# Antibody swaps against a putative ModE-family transcriptional regulator

Target, a putative ModE-family transcriptional regulator from Desulfonatronovibrionaceae (possibly a single domain): MKSKYDVGLSVWLHTGSETIFCQGRALLLEGIEEHGSLRQAAKSLGMSYRAAWGKLKKTQDILGIDLVVLSGEQPRRYELTSRAREILNAFNSWRNRMKTIAGKEARELQELFKGAGPEK

Starting antibody Fv, numbered sequentially along each chain (H: heavy, L: light; target residues unprefixed): VH: QVQLQQSGAELAKPGASVNLSCKASGYDVDYYEMHWVKQRPGQGLEWIGYIDFFKGYTSYNQQFKDKATLTADKSSSTAYMQLSRLTYEDSSVYYCARMEFGDSTPDSYLDVWGTGTTVTVSS VL: DVLMTQIPLSLPVSLGDQASISCRSSQNLVDSHGDNDLEWYLQKPGQSPKLLIYKASNRASGVPDRFSGSGSGTDFTLKISRVEAEDLGVYYCFQDYQDIYTFGSGTKLEIK

The predicted pose of the binder on its target:
């Protein structure tokens, strides 16, 4: 049975005060894969080009890897590296599992809110 | 001060190629696109294409796909356009222009333009 | 490709007149965030183009209040409430909705 309420969840990885990877960056990588263009991916997300570029570069610098590459014949397009795809898939899988756990916790709370408990 | 300095006038024969340059100063080119625009004498503006300085992504107007080749060199902050197989129709002024982006918004516009490079194709 | 049609191609005016320039796009320029991806540029005689309006209605820095942009979707208008000599030149609309961009044909604002 689907819950009446959806669970909202925000998860991310960081080192010290620096964000390494989050849902925003996952969505940016998905947008790049869809559009083949960093500019169009940023635009589709309501994100400035400089902000999108900065977030991508930050993750690349911290991890010491490339996340995108120009690929194909003319016209060439941005594509995810295999390493970026692994990270994206792992992050999405992790986030989805955590949403499932949070959903189970909401069901328990919903039972408590329905007047179940010591008072009548 | 943000400036785009374009290379000097070119005189070429039909069938030849020319290389135009656009040197940027006063900003970090890594965060920007460079656009190229054609204007024939007494005519309107035609968008040719753009290149980013990040990894050299290009997008071209279909009419110019086999005419223009865009490249960029981060170390010299210079964008280049090669025009190949020149014809009399390629005699024009060619502008470079920077695409600026909003700080926190997806705004975009061509905020700084070069003064143009005149290419004259004649026998 | 997106076709941009400007009307009129030539607009003779007297100084102090109101001027109105239309731009029509072959497709809707409203992006996923509700913004109209249309700009207006002015090219004065012997000069490079300069930005006037972005996102259909926002004046660029230093652009006088007599310039205003309006419209949405496919139909856009640039108005000049009181034409001055420095406003003469060719006005271009420009769409940046997709990764391939298009200028309008231009409207020459000139003295009668």
């Amino acid at each position: 049975m689907k819950s009446k309420y959806d669970v909202g969840l925000s998860v991310w990885l960081h080192t010290g005060s620096e964000t390494i990877f989050c849902q925003g960056r996952a969505l940016l990588l998905e947008g790049i894969e869809e559009h083949g263009s960093l500019r169009q991916a940023a635009k589709s997300l309501g994100m400035s080009y400089r902000a999108a570029w900065g977030k991508l570069k930050k993750t690349q610098d911290i991890l010491g890897i490339d996340l995108v590459v120009l690929s194909g014949e003319q016209p060439r397009r941005y594509e995810l590296t295999s390493r970026a795809r692994e990270i994206l898939n792992a992050f999405n899988s992790w986030r989805n599992r955590m949403k499932t756990i949070a959903g189970k916790e909401a069901r328990e709370l919903q039972e408590l809110f329905k007047g179940a408990g010591p008072e009548k | 001060q943000v400036q785009l300095q374009q290379s000097g006038a070119e005189l070429a024969k039909p069938g030849a190629s020319v290389n135009l340059s656009c040197k940027a100063s006063g900003y970090d080119v890594d965060y920007y696109e460079m656009h190229w625009v054609k204007q024939r004498p007494g005519q309107g503006l035609e968008w040719i294409g753009y290149i980013d300085f990040f990894k050299g992504y290009t997008s071209y107007n279909q009419q110019f796909k086999d005419k223009a080749t865009l490249t960029a060199d981060k170390s010299s902050s210079t964008a280049y356009m090669q025009l190949s197989r020149l014809t009399y129709e390629d005699s024009s002024v060619y502008y470079c222009a920077r695409m600026e982006f909003g700080d926190s918004t997806p705004d975009s516009y061509l905020d700084v333009w070069g003064t143009g490079t005149t290419v004259t194709v004649s026998s | 490709d997106v076709l941009m049609t400007q009307i009129p191609l030539s607009l003779p005016v007297s100084l102090g007149d109101q001027a109105s320039i239309s731009c029509r796009s072959s497709q809707n320029l409203v992006d996923s965030h509700g913004d109209n991806d249309l700009e207006w540029y002015l090219q004065k005689p012997g000069q490079s183009p300069k930005l006037l309006i972005y996102k259909a209605s926002n004046r660029a820095s230093g652009v006088p209040d007599r310039f205003s942009g309006s419209g949405s979707g496919t139909d856009f208008t640039l108005k000049i409430s009181r034409v001055e000599a420095e406003d003469l030149g060719v006005y271009y609309c420009f769409q940046d909705y997709q990764d391939i961009y298009t200028f309008g044909s231009g409207t020459k604002l000139e003295i009668k």

All structures and binding effects here were computed, not measured.

## H:E33Q + L:S32W

Built from the starting design, this mutant was predicted to be a far weaker binder. H:E33 in CDR-H1 had formed a salt bridge with R39, while L:S32 in CDR-L1 had only grazed K43 and S44. The mutant could not be placed reliably, so lost charge and added bulk both remained possible causes.

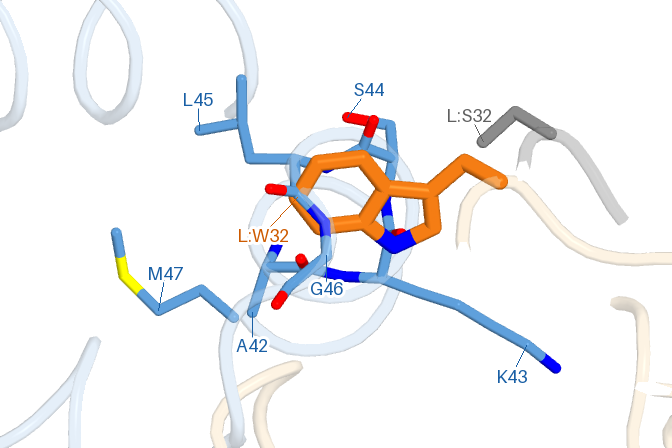
L:S32W overlaid on the parent's pose near K43 and S44, with the old side chain gray, the new one orange and target residues blue. Here and below, any dashes link polar atoms that lie close in one sampled model; only those that persist from model to model count as bonds in the text.

## H:F54I + H:G56F

These CDR-H2 swaps were expected to lower affinity sharply, and left the binding mode uncertain. H:F54 had rested against W53, L56, V68 and Y78, with H:G56 just reaching L70 and Y78. Isoleucine may have filled that hydrophobic patch poorly, or replacing glycine may have strained the loop.

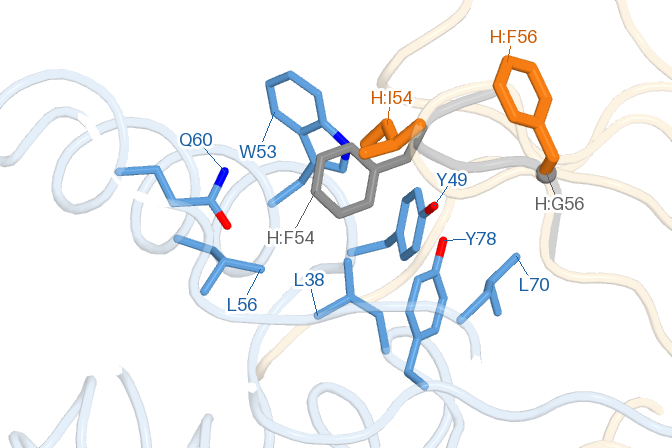
H:F54I + H:G56F overlaid on the parent's pose beside W53, L56, L70 and Y78.

## H:Y32D + H:D52S

Compared with the parent, this pair produced much looser predicted binding. H:Y32 in CDR-H1 had hydrogen-bonded to R50, and H:D52 in CDR-H2 to Y78. No dependable complex emerged; the shorter replacements may have fallen short of their partners.

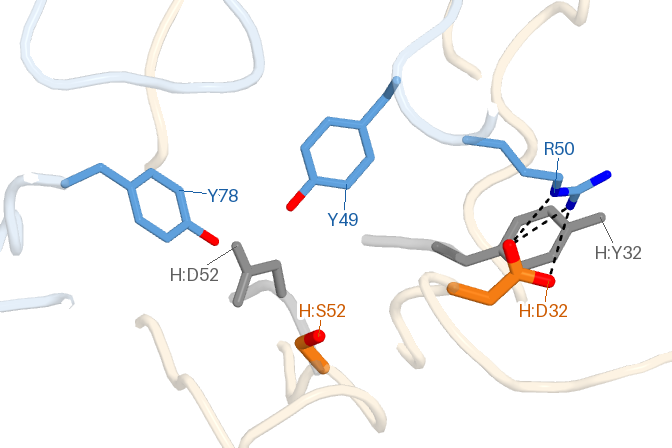
H:Y32D + H:D52S with Y49, R50 and Y78.

## H:D30N + H:F54W

Put simply, these swaps made the modelled antibody stick far less tightly. H:D30 in CDR-H1 had lain against W53 and hydrogen-bonded to it through the backbone, which asparagine could also do. That cast suspicion on the larger ring at H:54, though the mutant's placement was too uncertain to confirm crowding.

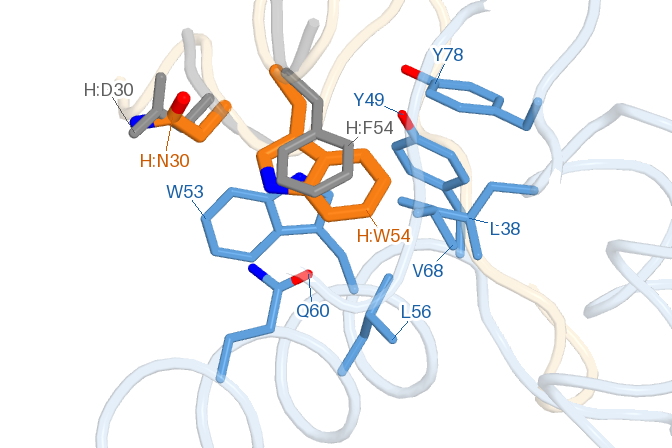
H:D30N + H:F54W overlaid on the parent's pose near W53, L56 and Y78.

## H:D52M + H:T105Y

The call for this mutant was a steep drop in predicted binding, with no trustworthy arrangement of the complex. Methionine was a poor substitute for the carboxylate that had accepted a hydrogen bond from Y78. H:T105 in CDR-H3 had only brushed S48, but a penalty from tyrosine could not be excluded.

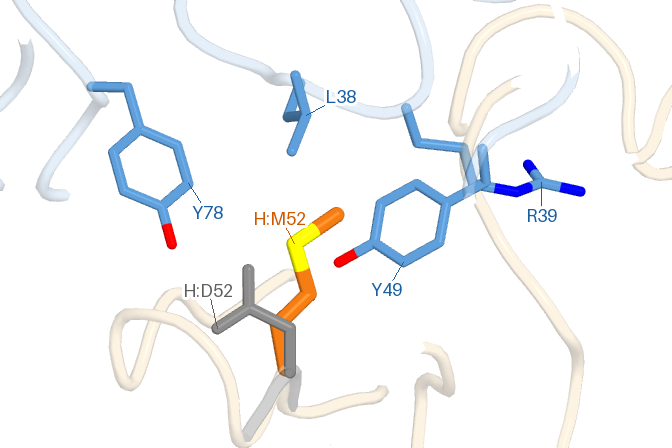
H:D52M overlaid on the parent's pose beside Y49 and Y78.

## H:S108P + L:S32R

This mutant was modelled as much the weaker binder, without a settled position on the target. Proline removed the CDR-H3 hydroxyl at a site that had hydrogen-bonded to R39, while arginine introduced a long cation near K43. Either could have hurt on this basic surface.

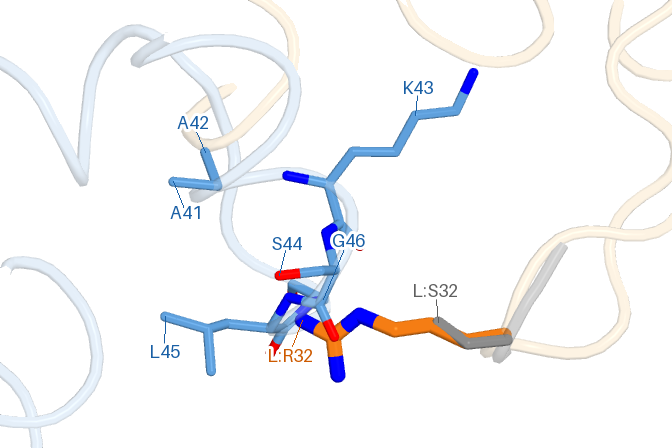
L:S32R overlaid on the parent's pose near K43 and S44.

## H:D52W + L:D99H

These swaps were expected to reduce affinity greatly. Tryptophan replaced the small partner of Y78, and histidine replaced a CDR-L3 acid at the fringe of S37 and Q40. Crowding or lost negative charge was plausible, but no reliable structure resulted.

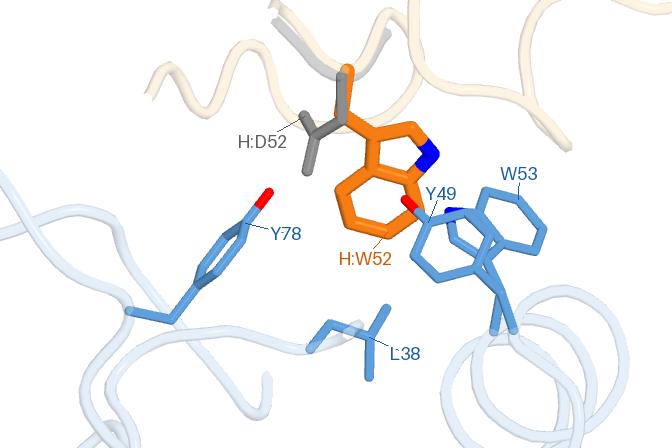
H:D52W overlaid on the parent's pose among L38, Y49, W53 and Y78.

## H:D52A + H:F54R

Against the parent, this pair gave far looser computed binding and an unresolved interface. Alanine could not hydrogen-bond to Y78 through its side chain, and arginine brought charge to the hydrophobic patch around W53 and L56. Both probably suited their surroundings poorly.

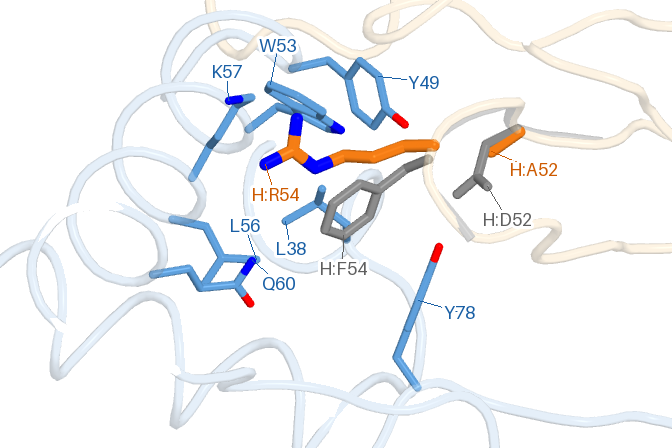
H:D52A + H:F54R overlaid on the parent's pose near W53, L56 and Y78.

## H:Y31E + H:D52E

In short, this pair made the antibody stick more tightly in the prediction. H:Y31 in CDR-H1 had leaned on R50 and W53; glutamate kept the W53 contact and formed a salt bridge with R50. H:E52, one methylene longer than aspartate, hydrogen-bonded to both Y49 and Y78 and nestled against their rings.

Nearby, H:F54 exchanged V68 and Y78 for L38, and H:K55 lost its backbone hydrogen bond to Y78. Better charge pairing and longer reach presumably outweighed the losses, although neither swap was tested alone. This mutant became the parent.

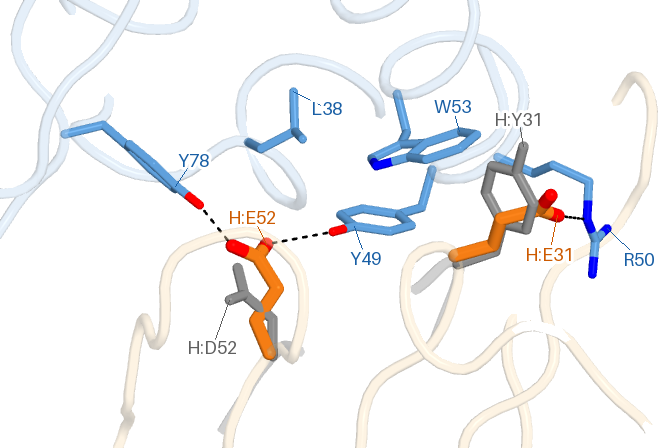
H:Y31E + H:D52E with Y49, R50, W53 and Y78.

## H:E33D

The verdict for H:E33D was that predicted binding stayed about flat. The shorter acid gave up the R39 salt bridge and merely skimmed R39 and Y49. H:D30 also lost its backbone hydrogen bond to W53, and H:E52 its hydrogen bond to Y49 and its packing with Y78. The contacts did not explain this tolerance, though the retained charge may have helped. The parent was kept.

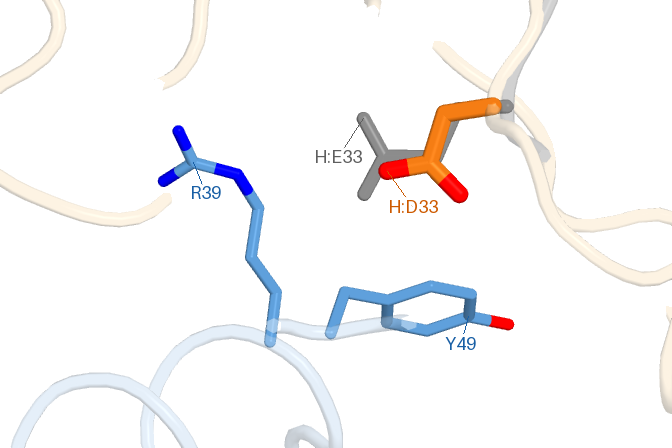
H:E33D beside R39 and Y49.

## H:K55R + H:G56V

Derived from the same parent, this mutant was a far weaker binder by prediction and could not be positioned with confidence. H:K55 in CDR-H2 had paired with D66 and lain along L70 and Y78, while H:G56 had scarcely met L70. Arginine preserved the charge, and both mutants lacking this glycine had fared badly, hinting that the loop needed it.

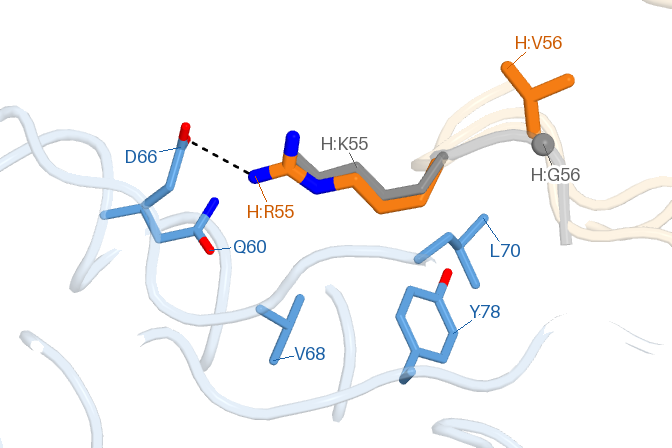
H:K55R + H:G56V near D66, L70 and Y78.

## H:K55I

This single swap was expected to raise affinity. Isoleucine surrendered the D66 salt bridge but kept L70 and Y78 and added V69. H:F54 regained Y78, while H:E52 lost its packing with Y49. A branched hydrocarbon apparently served this nonpolar strand surface better than lysine, whose ion pair may have gained little over contact with water. H:I55 was carried into the new parent.

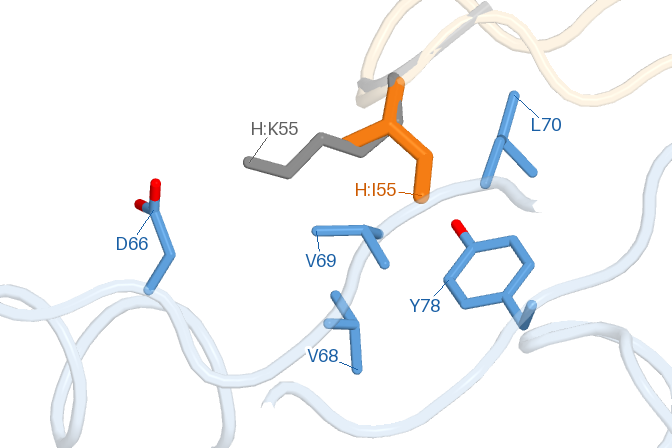
H:K55I with D66, V69, L70 and Y78.

## H:D30E + L:H33K

Relative to that parent, this pair produced roughly equivalent predicted binding. H:E30 stayed against W53 and reached K57 for a salt bridge, but lost its hydrogen bonds to W53. In CDR-L1, L:H33 had hydrogen-bonded to the backbone of K43 and G46 and touched S44 through G46; lysine retained only the G46 packing. Gains and losses may have cancelled, and neither swap was kept.

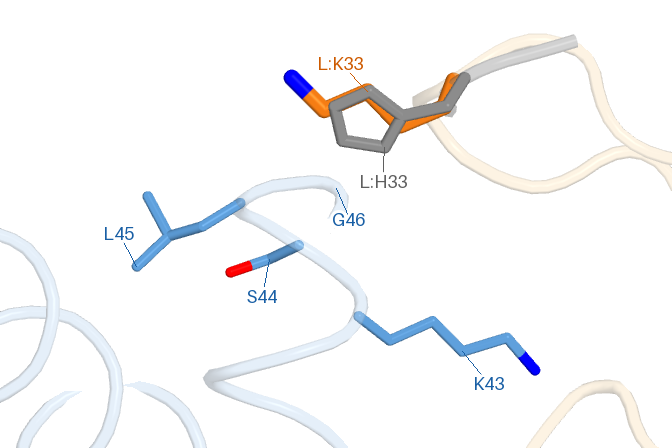
L:H33K alongside K43, S44, L45 and G46.

## H:F101Y + L:D96L

Simply stated, the modelled antibody stuck about as tightly as before. Tyrosine in CDR-H3 preserved the Y49 contact and the backbone hydrogen bond to R50, but no longer met R39. Leucine in CDR-L3 kept the backbone hydrogen bond to K43. Reliance on main-chain bonds probably made these swaps tolerable. The parent stood.

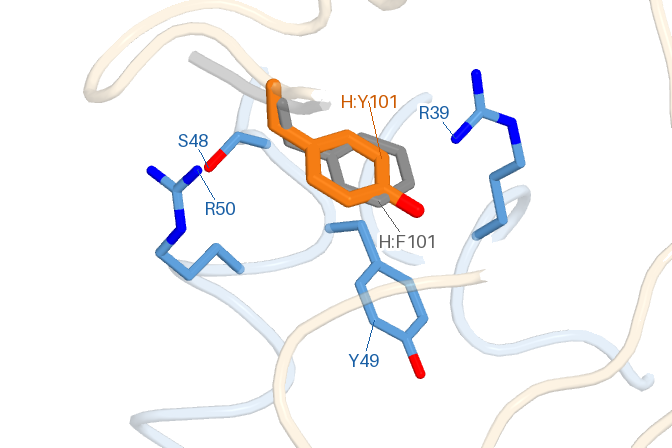
H:F101Y with R39, Y49 and R50.

## H:D30Y + H:G102L

Here predicted binding went down. H:Y30 still touched W53 but lost the hydrogen bonds aspartate had made there, while H:L102 in CDR-H3 preserved glycine's backbone bond to S48. The H:E30 mutant had also lost those bonds without falling behind, so the absence of an acid at H:30 or strain at H:102 seemed likelier causes. Both swaps were dropped.

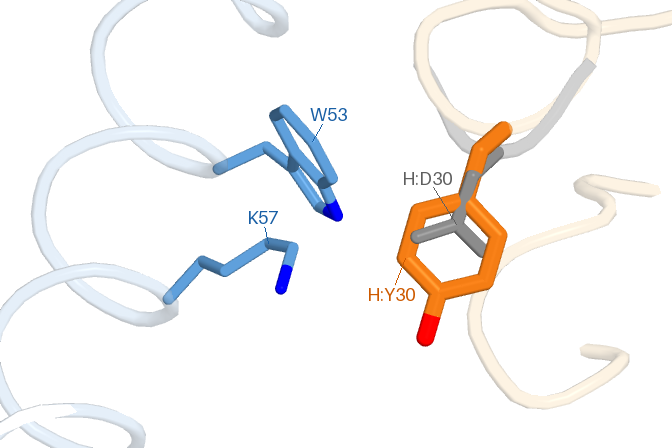
H:D30Y near W53 and K57.

## L:Y97H + L:Y101D

Built on the parent carrying H:I55, this CDR-L3 mutant was predicted to be the stronger binder. L:D101 turned tyrosine's hydrogen bond with R39 into a salt bridge, whereas L:H97 lost a backbone bond to K43 and only grazed it. H:Y50 and L:Q98 newly engaged R39, and L:S32 replaced L:H33 in bonding to the K43 backbone. H:F54 lost Y78, and H:F101 lost R39. The extra acid beside arginine plausibly drove the gain, but was not tested alone. Both swaps were kept.

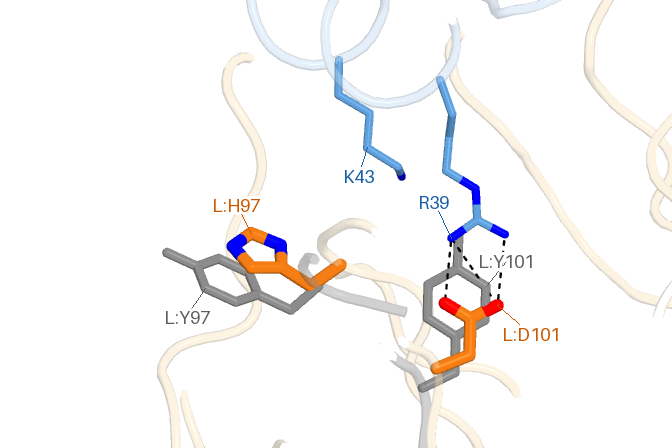
L:Y97H + L:Y101D with R39 and K43.

## The final design

The best design combined H:Y31E + H:D52E + H:K55I + L:Y97H + L:Y101D. It was predicted to bind far better than the start, with a confidently modelled interface.

Final sequence: VH: QVQLQQSGAELAKPGASVNLSCKASGYDVDEYEMHWVKQRPGQGLEWIGYIEFFIGYTSYNQQFKDKATLTADKSSSTAYMQLSRLTYEDSSVYYCARMEFGDSTPDSYLDVWGTGTTVTVSS VL: DVLMTQIPLSLPVSLGDQASISCRSSQNLVDSHGDNDLEWYLQKPGQSPKLLIYKASNRASGVPDRFSGSGSGTDFTLKISRVEAEDLGVYYCFQDHQDIDTFGSGTKLEIK

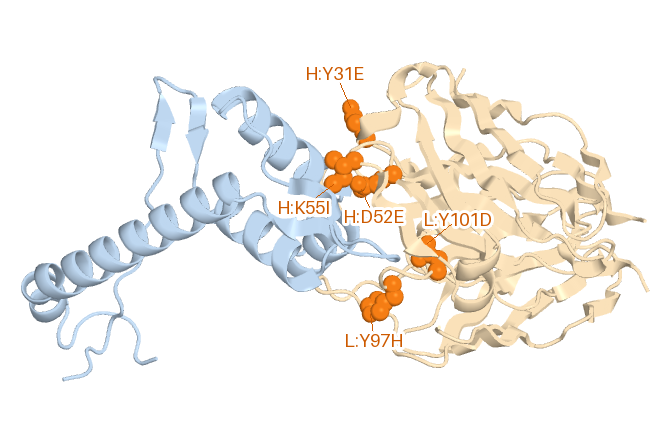
The final complex, with the target pale blue, the antibody pale orange and the side chains changed from the start as orange spheres.

## What the predictions favored

The predictions favored acids facing the target's basic helical residues: H:E31, H:E100 and H:D103 at R50, H:E33 and L:D101 at R39, and L:D37 at K43. Aspartate also served at H:33. Beside Y49 and Y78, they favored the reach and hydrogen bonding of H:E52.

The nonpolar surface called for hydrophobic side chains: H:F54 against L38, W53 and L56, H:I55 against V69, L70 and Y78, and H:Y57 against L70 and Y78. At H:55, isoleucine was preferred even at the cost of a salt bridge. H:101 accepted either phenylalanine or tyrosine beside Y49.

The predictions disfavored mutants that removed the acid at H:52, replaced H:F54 or H:G56, or put a large side chain at L:32. Each of those changes came with a second swap, so they marked risks to avoid without establishing individual blame.